Researcher: The site on this bacterial peptidyl-prolyl cis-trans isomerase is largely loop, mixing exposed backbone and charged groups with small nonpolar patches. How does an antibody Fv make up for the water it displaces there?

The target is MVAELFAADAPNTVNNFVFLANDGFYDDVIFHRVISGFMIQGGDPTGTGRGGPGYRFNDEPVTRPYDRGTLAMANAGPNTNGSQFFIMHADYPLPPNYTIFGKLTSGEDVVDAIAGAQTGANDRPVDPVAISGVTIAES

The starting Fv is VH: QVQLQESGPGLVAPSQSLSITCTVSGFSRTLKLMNWVRQPPGKGLEWLGMIWALGSTDYNSALKSRLSISKDNSKSQVFLKMNSLHTDDTARYYCARELSLKMGYWGQGTTLTVSS VL: DIVLTQSPASLSASVGETVTITCRASGNIDDFLAWYQQKQGKSPQLLVYSASRLEDGVPSRFSGSGSGTQYSLKINSLQPEDFGSYYCQHMYDYPYTFGGGTKLEIK

Predicted structure:
């Protein structure tokens, strides 16, 4: 998967994602919650859905729709961003409560494959897919 | 391949402080979700605490006033400190790496004896 | 804190028998339960995670089951290398806790 990050739209959120990615925080972290027709969610190193990086930070304004391939931050209410994020599997009408920080430029078929996985309780995949690593490039 | 190795003082007098080091190899990035577990001789396993990637910690509720976990990412080391030692703190101390619902990597453990 | 009550505390069985060890949680842990084997003088080794998921390299004669507050480890066709101590552990939320352990001895 390849994504463009929206540093102008969400500078603090992009900076957080880049910091964690370069730190190896996301290495081997699973997509622990998967809903076909909606999104795939990961970025919690515990895999429980309750973990994060040990801090929270503020939301940034949402100025884009939640279209297929959009990267947005998961949260537990206002200003509770940590490390968890989701990638939209399909266009979906979410309220503007989840900071958008990027969009896929390629690899939507990988999202389709992950979103199609067999799931159990709480939309948890029976055989979760892990992020092998995240490489940050500046251009 | 990830390997963990604990090192510590072996023998310590009561009321003094313990410092044990876990050295991690085969893991090139920041240390995250590093856990400490102890086992008194002939007894079960007791979870002591853990450290998050950015340095915050969670501790065993009964021991948290005496515990401190820290790390040095540049040396790939995690540290367990425990103050006000009692003879009941005699145990084998393990570090273990947690990730994605598993604690699959354990060190060999190091024995601490608290005796006058 | 979630307390795990493991039973039996000790168990004797013959090679080829099937044994079951139970772990009861004081609250719902949503299948965030692990099982470990520990041989004398060795580190714990992960057998099962997420209540029923077998760790890579663990023989298929081991199986985990359960949900909510009640969990079990089953060892089919017991082998000589299976004797040792067994522990359950929850990974639902910090602080984590272990069960009291089960010592499995061969007759």
């Amino acid at each position: 998967m390849v994504a463009e990050l929206f540093a102008a739209d969400a500078p603090n959120t992009v900076n957080n994602f880049v910091f964690l990615a370069n730190d190896g925080f996301y290495d081997d972290v699973i997509f622990h919650r998967v809903i076909s027709g909606f999104m795939i969610q990961g970025g919690d190193p515990t895999g429980t859905g309750r973990g994060g990086p040990g801090y929270r930070f503020n939301d940034e304004p949402v100025t884009r729709p939640y279209d297929r391939g959009t990267l947005a931050m998961a949260n537990a209410g206002p200003n509770t961003n940590g490390s968890q994020f989701f990638i939209m599997h399909a266009d979906y009408p979410l309220p503007p409560n989840y900071t958008i920080f990027g969009k896929l430029t390629s690899g939507e078929d990988v999202v389709d494959a992950i979103a199609g996985a067999q799931t159990g309780a709480n939309d948890r995949p029976v055989d979760p897919v892990a992020i092998s690593g995240v490489t940050i490039a500046e251009s | 391949q990830v390997q963990l190795q604990e090192s510590g003082p072996g023998l310590v007098a009561p009321s003094q402080s313990l410092s044990i080091t876990c050295t991690v190899s085969g893991f090139s990035r920041t240390l995250k979700l590093m856990n400490w577990v102890r086992q008194p001789p002939g007894k079960g396993l007791e979870w002591l605490g853990m450290i998050w990637a950015l340095g915050s910690t969670d501790y065993n509720s009964a021991l948290k006033s005496r515990l401190s976990i820290s790390k040095d990412n540049s040396k790939s080391q995690v540290f367990l400190k425990m103050n006000s030692l009692h003879t009941d703190d005699t145990a084998r101390y393990y570090c273990a790496r947690e990730l994605s619902l598993k604690m699959g990597y354990w060190g060999q453990g190091t024995t601490l004896t608290v005796s006058s | 804190d979630i307390v795990l009550t493991q039973s039996p505390a000790s168990l004797s069985a013959s090679v080829g028998e099937t044994v079951t060890i139970t772990c009861r949680a004081s609250g719902n842990i949503d299948d965030f339960l692990a099982w470990y084997q520990q041989k004398q003088g060795k580190s714990p080794q992960l057998l099962v995670y997420s209540a029923s998921r077998l760790e890579d390299g663990v023989p298929s004669r081991f199986s985990g089951s359960g949900s909510g507050t009640q969990y079990s480890l089953k060892i089919n066709s017991l082998q000589p290398e299976d004797f040792g101590s067994y522990y359950c552990q929850h990974m639902y939320d910090y602080p984590y806790t272990f069960g009291g352990g089960t010592k499995l001895e061969i007759k």

Modeller: Every structure here is computed and every binding effect predicted, with nothing measured. Numbering runs sequentially along each chain. Binder residues are marked heavy or light, and unmarked ones are the target's. Each variant is built on and compared with the incumbent, the best design so far.

Researcher: Predict the consequence of heavy S100T for target engagement.

Modeller: Probably weaker engagement. The serine, in CDR-H3, hydrogen-bonds to the D28 backbone, rests against I30 and pairs backbone to backbone with P45. Threonine's extra methyl may crowd that arrangement, but the variant has no reliable pose to show it.

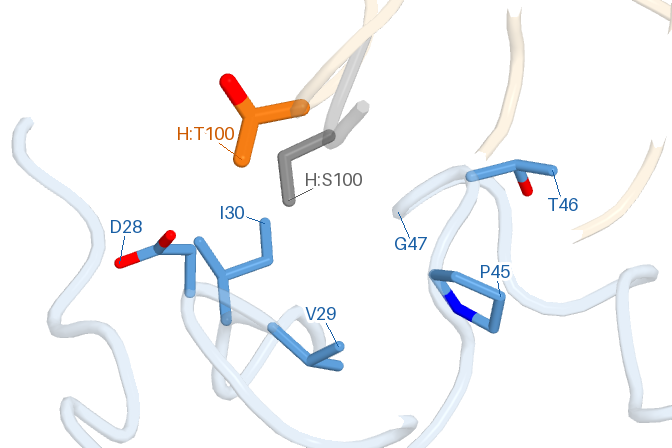
Heavy S100T near D28, I30 and P45, with the old side chain gray, the new one orange and target residues blue. Throughout, dashed lines are the polar contacts of just the one model drawn; the text follows the consensus of the predictions, so the two can differ.

Researcher: Is heavy K32I with light M91N good or bad news for binding?

Modeller: Very bad news, by prediction. The CDR-H1 lysine bonds to the backbone of G24 and F25, which an isoleucine side chain cannot do, while the methionine only grazes T48 and R50. Losing those bonds may matter, but the replacements come together and their placement is uncertain.

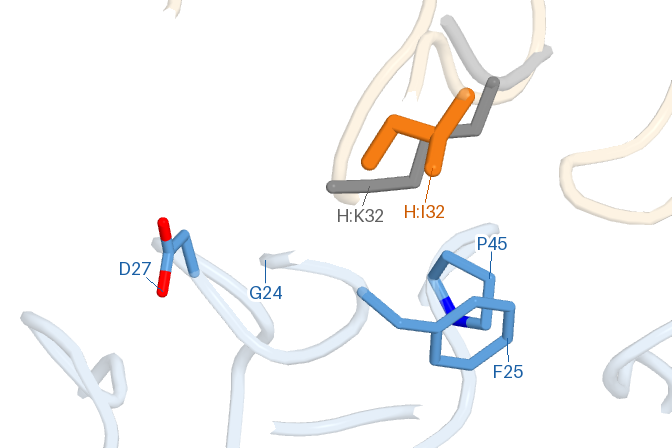
Heavy K32I near G24, F25, D27 and P45.

Researcher: How does heavy L99I with light F32L change affinity?

Modeller: It probably raises it, and both join the incumbent. Heavy I99 keeps leucine's contact with D28 and adds P45, whereas light L32 only brushes T48 and R124, where phenylalanine packed. Heavy S100 gains a bond to the I30 backbone, and heavy L101 now meets I30. CDR-H3 may be better seated, though neither replacement can take sole credit.

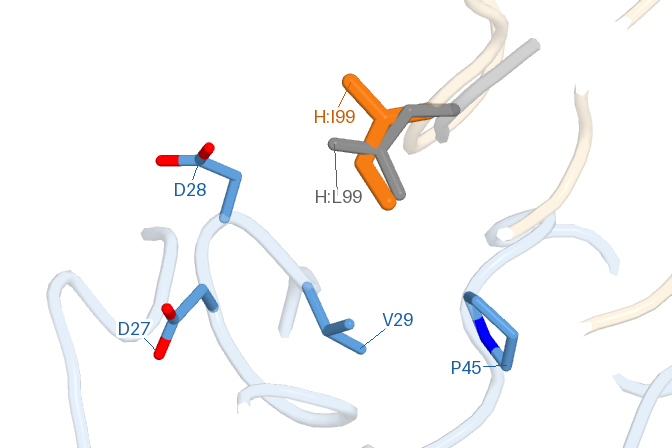
Heavy L99I near D28 and P45.

Researcher: Does the Fv bind better with heavy T30N, heavy S56H and light M91I?

Modeller: No, it is predicted to bind far worse. Heavy T30 hydrogen-bonds to D23, heavy S56 has no lasting contact, and light M91 skims T48. With no dependable pose for the variant, the contacts leave the loss unexplained.

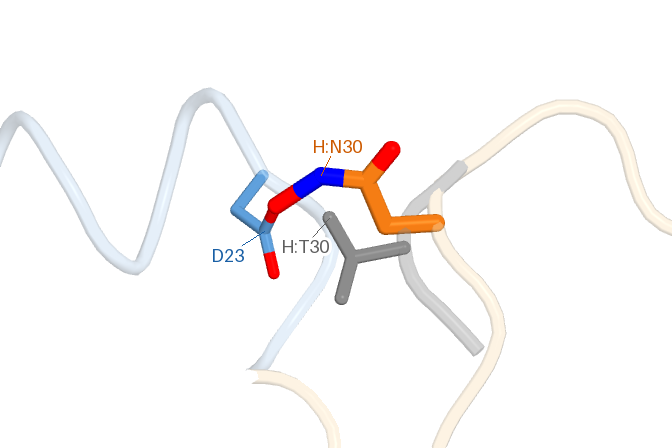
Heavy T30N beside D23.

Researcher: Predict what heavy S100T, heavy L101R and light D30Y do to engagement.

Modeller: Probably much weaker engagement, with no settled pose. Heavy L101 lies against I30, G47, T48 and R124, so arginine could bring like charges together, just as the neighbouring serine's bonding site takes on a methyl. Light D30 only fringes N122 and R124.

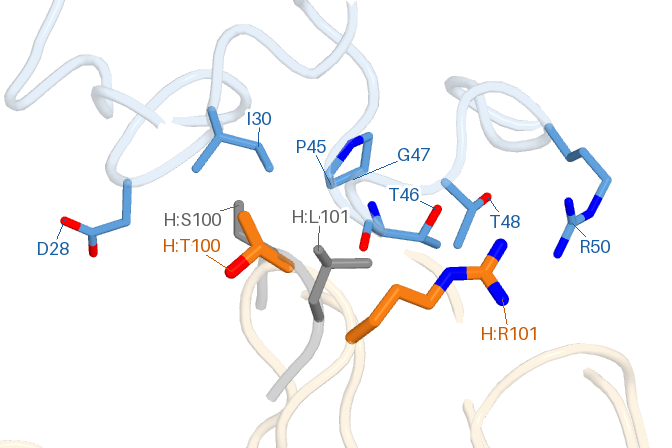
Heavy L101R and heavy S100T laid onto the earlier design's pose, near D28, I30, P45 and T48.

Researcher: Are heavy T30N, heavy E98L and light Y94P good or bad news?

Modeller: Good news for predicted binding, and all three carry forward. Asparagine preserves threonine's bond and packing with D23, and the other two positions give up faint contact with T46. Elsewhere, heavy K32 gains a bond to the D27 backbone, heavy L54 meets F19, and light L32 settles against T48. The benefit may therefore be indirect.

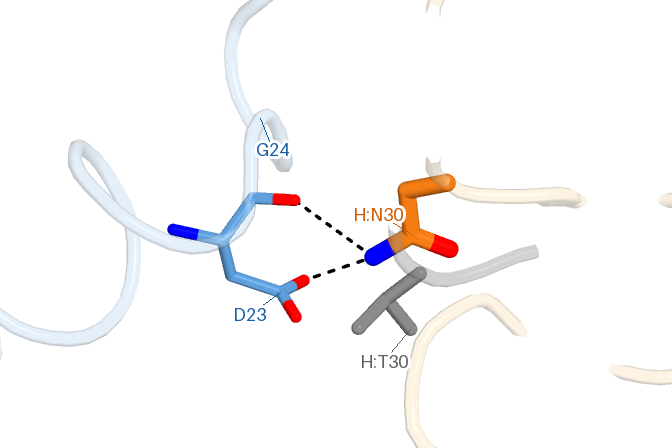
Heavy T30N near D23 and G24.

Researcher: How does heavy I99T with heavy S100L change affinity?

Modeller: It probably lowers it sharply. No trustworthy pose emerges, but threonine offers less nonpolar surface to P45, and leucine puts bulk without a hydroxyl where serine bonds to the backbone of D28 and I30.

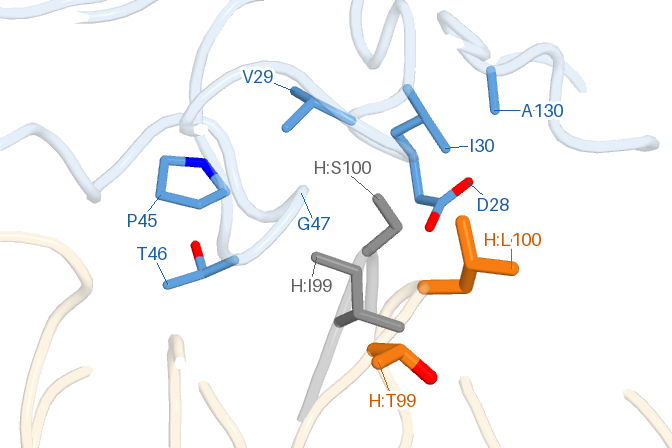
Heavy I99T and heavy S100L near D28, I30 and P45.

Researcher: Does this incumbent bind better with heavy S100T alone?

Modeller: No, far worse in the prediction. Threonine still touches I30, but the bonds to D28, I30 and P45 disappear. Heavy R97 also loses its salt bridge with D28, and heavy I99 leaves P45. Since threonine retains a hydroxyl, I infer that the position needs serine's small size too.

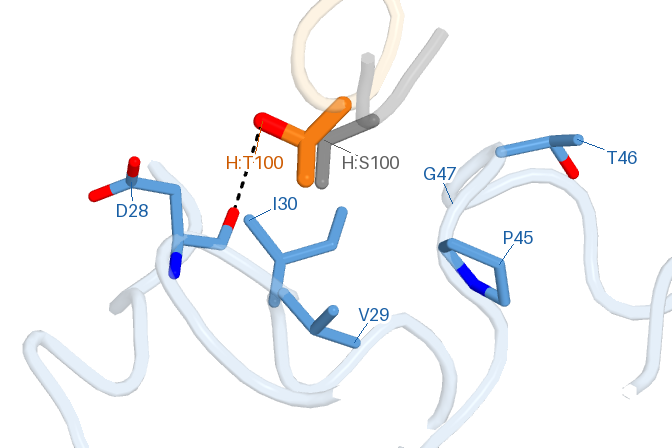
Heavy S100T near D28, I30 and P45.

Researcher: Predict the consequence of heavy I99H with light M91A.

Modeller: Probably far weaker engagement. Histidine adds a bond to the D28 backbone but abandons P45, while alanine grazes T48 as methionine did. The heavy R97 salt bridge goes, along with the heavy S100 bond and heavy L101 packing at I30. The new bond seems a poor trade for that network.

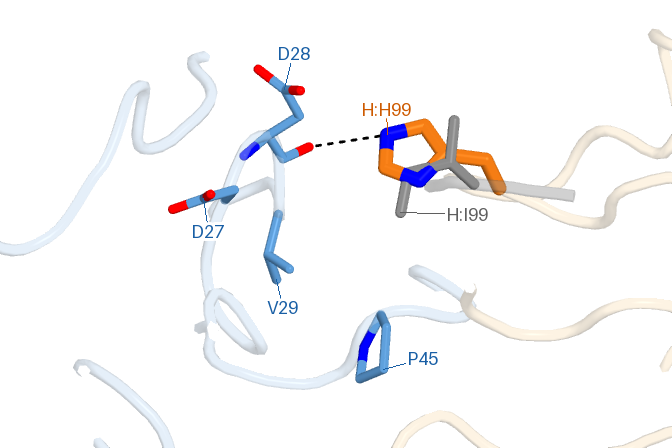
Heavy I99H near D28 and P45.

Researcher: Is heavy S100I with light R53L good or bad news?

Modeller: Probably very bad news, and the pose is unresolved. Isoleucine lacks serine's hydroxyl and is branched like threonine. In CDR-L2, leucine replaces an arginine that bonds to the backbone of P125 and V126. Either could leave target backbone without a partner.

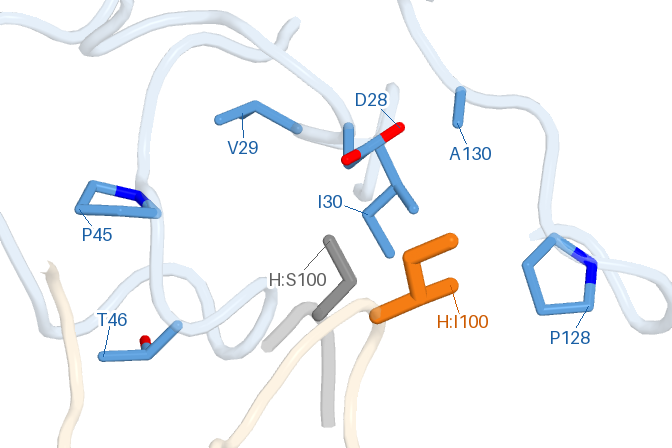
Heavy S100I near D28, I30 and P45.

Researcher: How does heavy S28R with heavy L33G change affinity?

Modeller: It probably lowers it greatly. Arginine hardly reaches D27, where serine sat closely, and glycine removes leucine's cover over P45 and T46. Heavy W52 also loses G51. Uncovering that patch is a plausible cost, though it is not isolated.

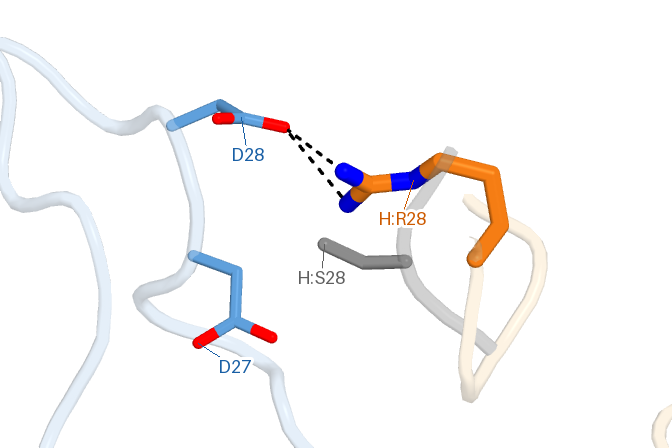
Heavy S28R near D27 and D28.

Researcher: Does the Fv bind better with light M91I alone?

Modeller: Yes, predicted binding improves, and this becomes the incumbent. In CDR-L3, methionine's glancing touch on T48 turns into packing, perhaps because the stiffer isoleucine fits against the threonine. Both this replacement and heavy T30N belonged to the losing variant containing heavy S56H. That casts suspicion on the histidine, although the backgrounds differ.

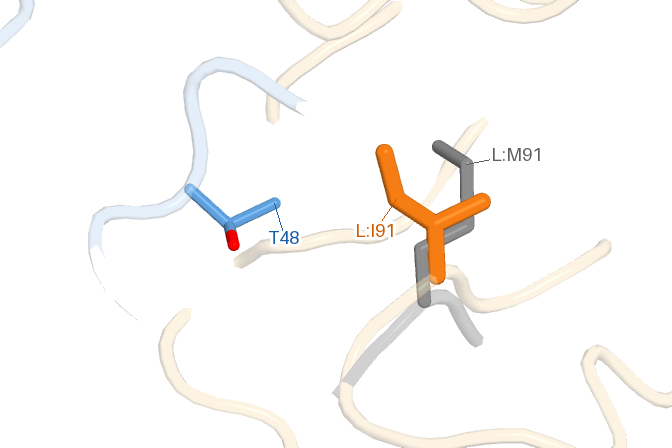
Light M91I beside T48.

Researcher: Predict what heavy F27D with light L32S does to engagement.

Modeller: Probably much weaker engagement. Aspartate loses phenylalanine's faint contact with D28 and adds negative charge near an acidic stretch. Serine scarcely reaches T48, and light I91 loses its packing there too, suggesting that light L32 helps support it.

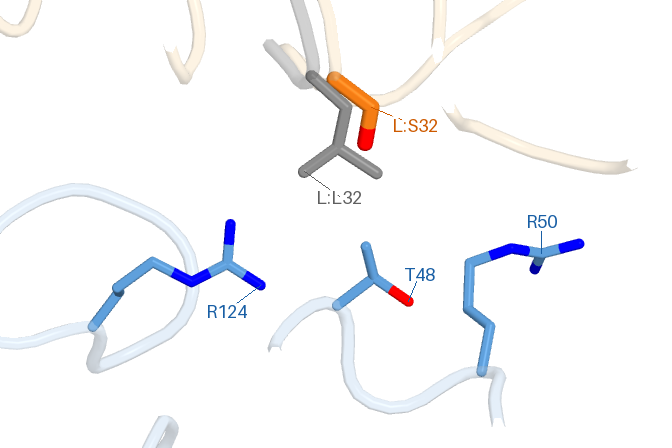
Light L32S near T48, R50 and R124.

Researcher: Is heavy N30H with heavy L98V good or bad news?

Modeller: Very bad news, as modelled. Histidine keeps the D23 bond and packing, and valine loses only a marginal touch on T46, so direct contacts explain little. The cost may lie elsewhere, as heavy K32 stops packing against F25 and P45 and heavy R97 loses its bridge to D28.

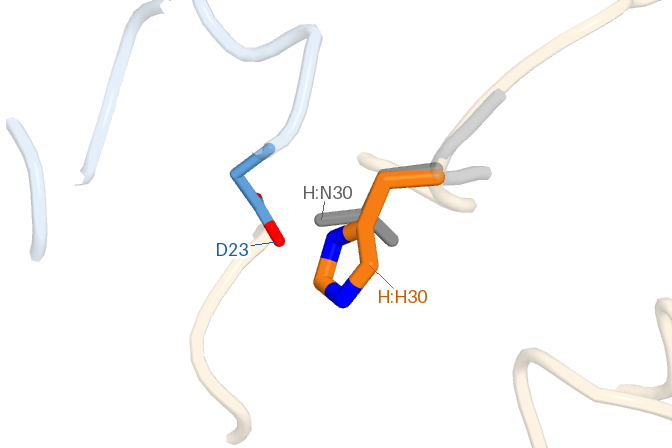
Heavy N30H beside D23.

Researcher: How does heavy F27L with light S50A change affinity?

Modeller: It probably raises it, and both are kept. The old residues skim D28 and R124 respectively, and the new ones make no lasting contact. Light R53 gains bonds to the backbone of R124 and P125, while losing its D127 salt bridge and approaching the like charge of R124. The backbone bonds may outweigh those costs.

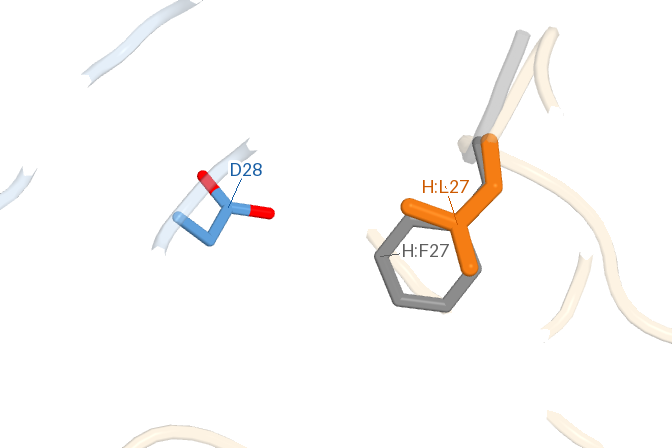
Heavy F27L beside D28.

Researcher: Does the Fv bind better with heavy R29K and heavy L101H?

Modeller: No, expect far worse binding. Lysine stays against G24 but loses arginine's backbone bonds to A21 and N22 and its bridge to D27, so charge alone does not preserve those contacts. Histidine keeps the T46 backbone pairing and adds a bond to R124, but gives up leucine's packing with I30, G47 and T48. Either loss could be responsible.

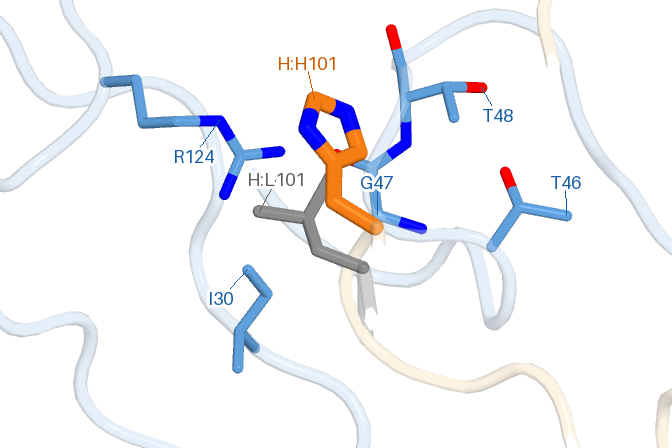
Heavy L101H near I30, T46, T48 and R124.

Researcher: Predict the consequence of heavy I99K with light Y92E.

Modeller: Probably far weaker engagement. Lysine keeps D28 but loses P45, and the heavy R97 bridge disappears again. Glutamate trades tyrosine's hydrogen bonds and packing with R50 for a salt bridge, and light D30 forms another with R50. These charge pairs apparently cannot repay the lost fit.

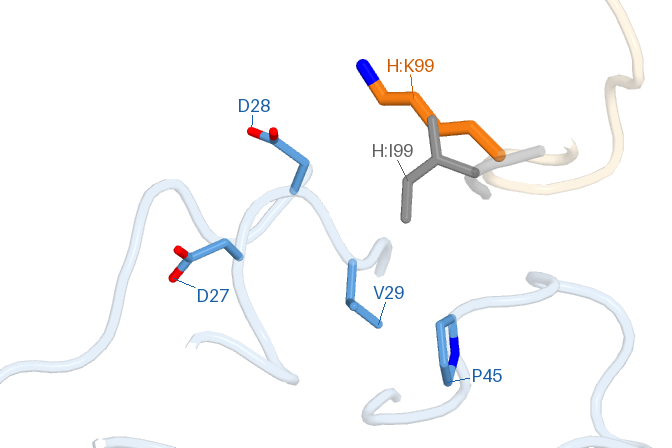
Heavy I99K near D27, D28 and P45.

Researcher: Which design is best overall?

Modeller: The one carrying heavy F27L, heavy T30N, heavy E98L and heavy L99I, with light F32L, light S50A, light M91I and light Y94P. It is predicted to bind far better than the start, with a confidently modelled interface.

Its sequence is VH: QVQLQESGPGLVAPSQSLSITCTVSGLSRNLKLMNWVRQPPGKGLEWLGMIWALGSTDYNSALKSRLSISKDNSKSQVFLKMNSLHTDDTARYYCARLISLKMGYWGQGTTLTVSS VL: DIVLTQSPASLSASVGETVTITCRASGNIDDLLAWYQQKQGKSPQLLVYAASRLEDGVPSRFSGSGSGTQYSLKINSLQPEDFGSYYCQHIYDPPYTFGGGTKLEIK

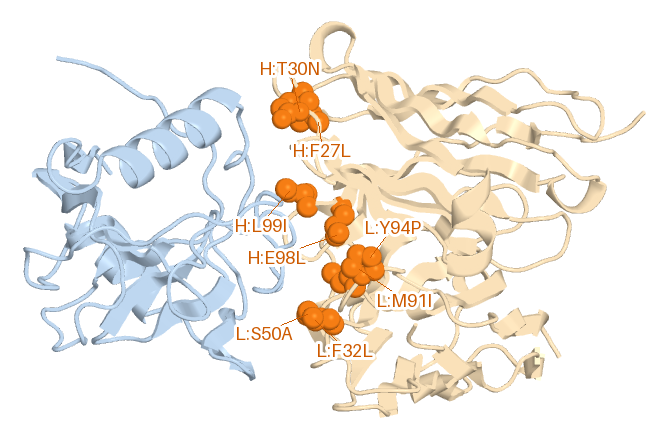
The final complex, with the target pale blue, the binder pale orange and side chains that differ from the start as orange spheres.

Researcher: What does this target want from a binder?

Modeller: The predictions favor hydrogen bonds to its backbone, surrounded by close nonpolar packing. The clearest preference is for a small serine at heavy 100, where even threonine loses. Around it, they favor isoleucine at heavy 99 against P45, leucine at heavy 101 across I30 and T48, and an undisturbed bridge from heavy R97 to D28.

In CDR-H1, they favor the long donors heavy R29 and heavy K32, with heavy L33 covering P45 and T46. On the light chain, they favor aliphatic residues at 32 and 91 against T48, arginine at 53 along the R124 to V126 backbone, and tyrosine at 92 against R50. Apart from heavy S100 and light I91, these preferences rest on combined replacements or contacts and are less certain.

They weigh against enlarging heavy S100, stripping nonpolar cover from P45 or T48, and adding a hydrogen bond or salt bridge at the expense of existing packing.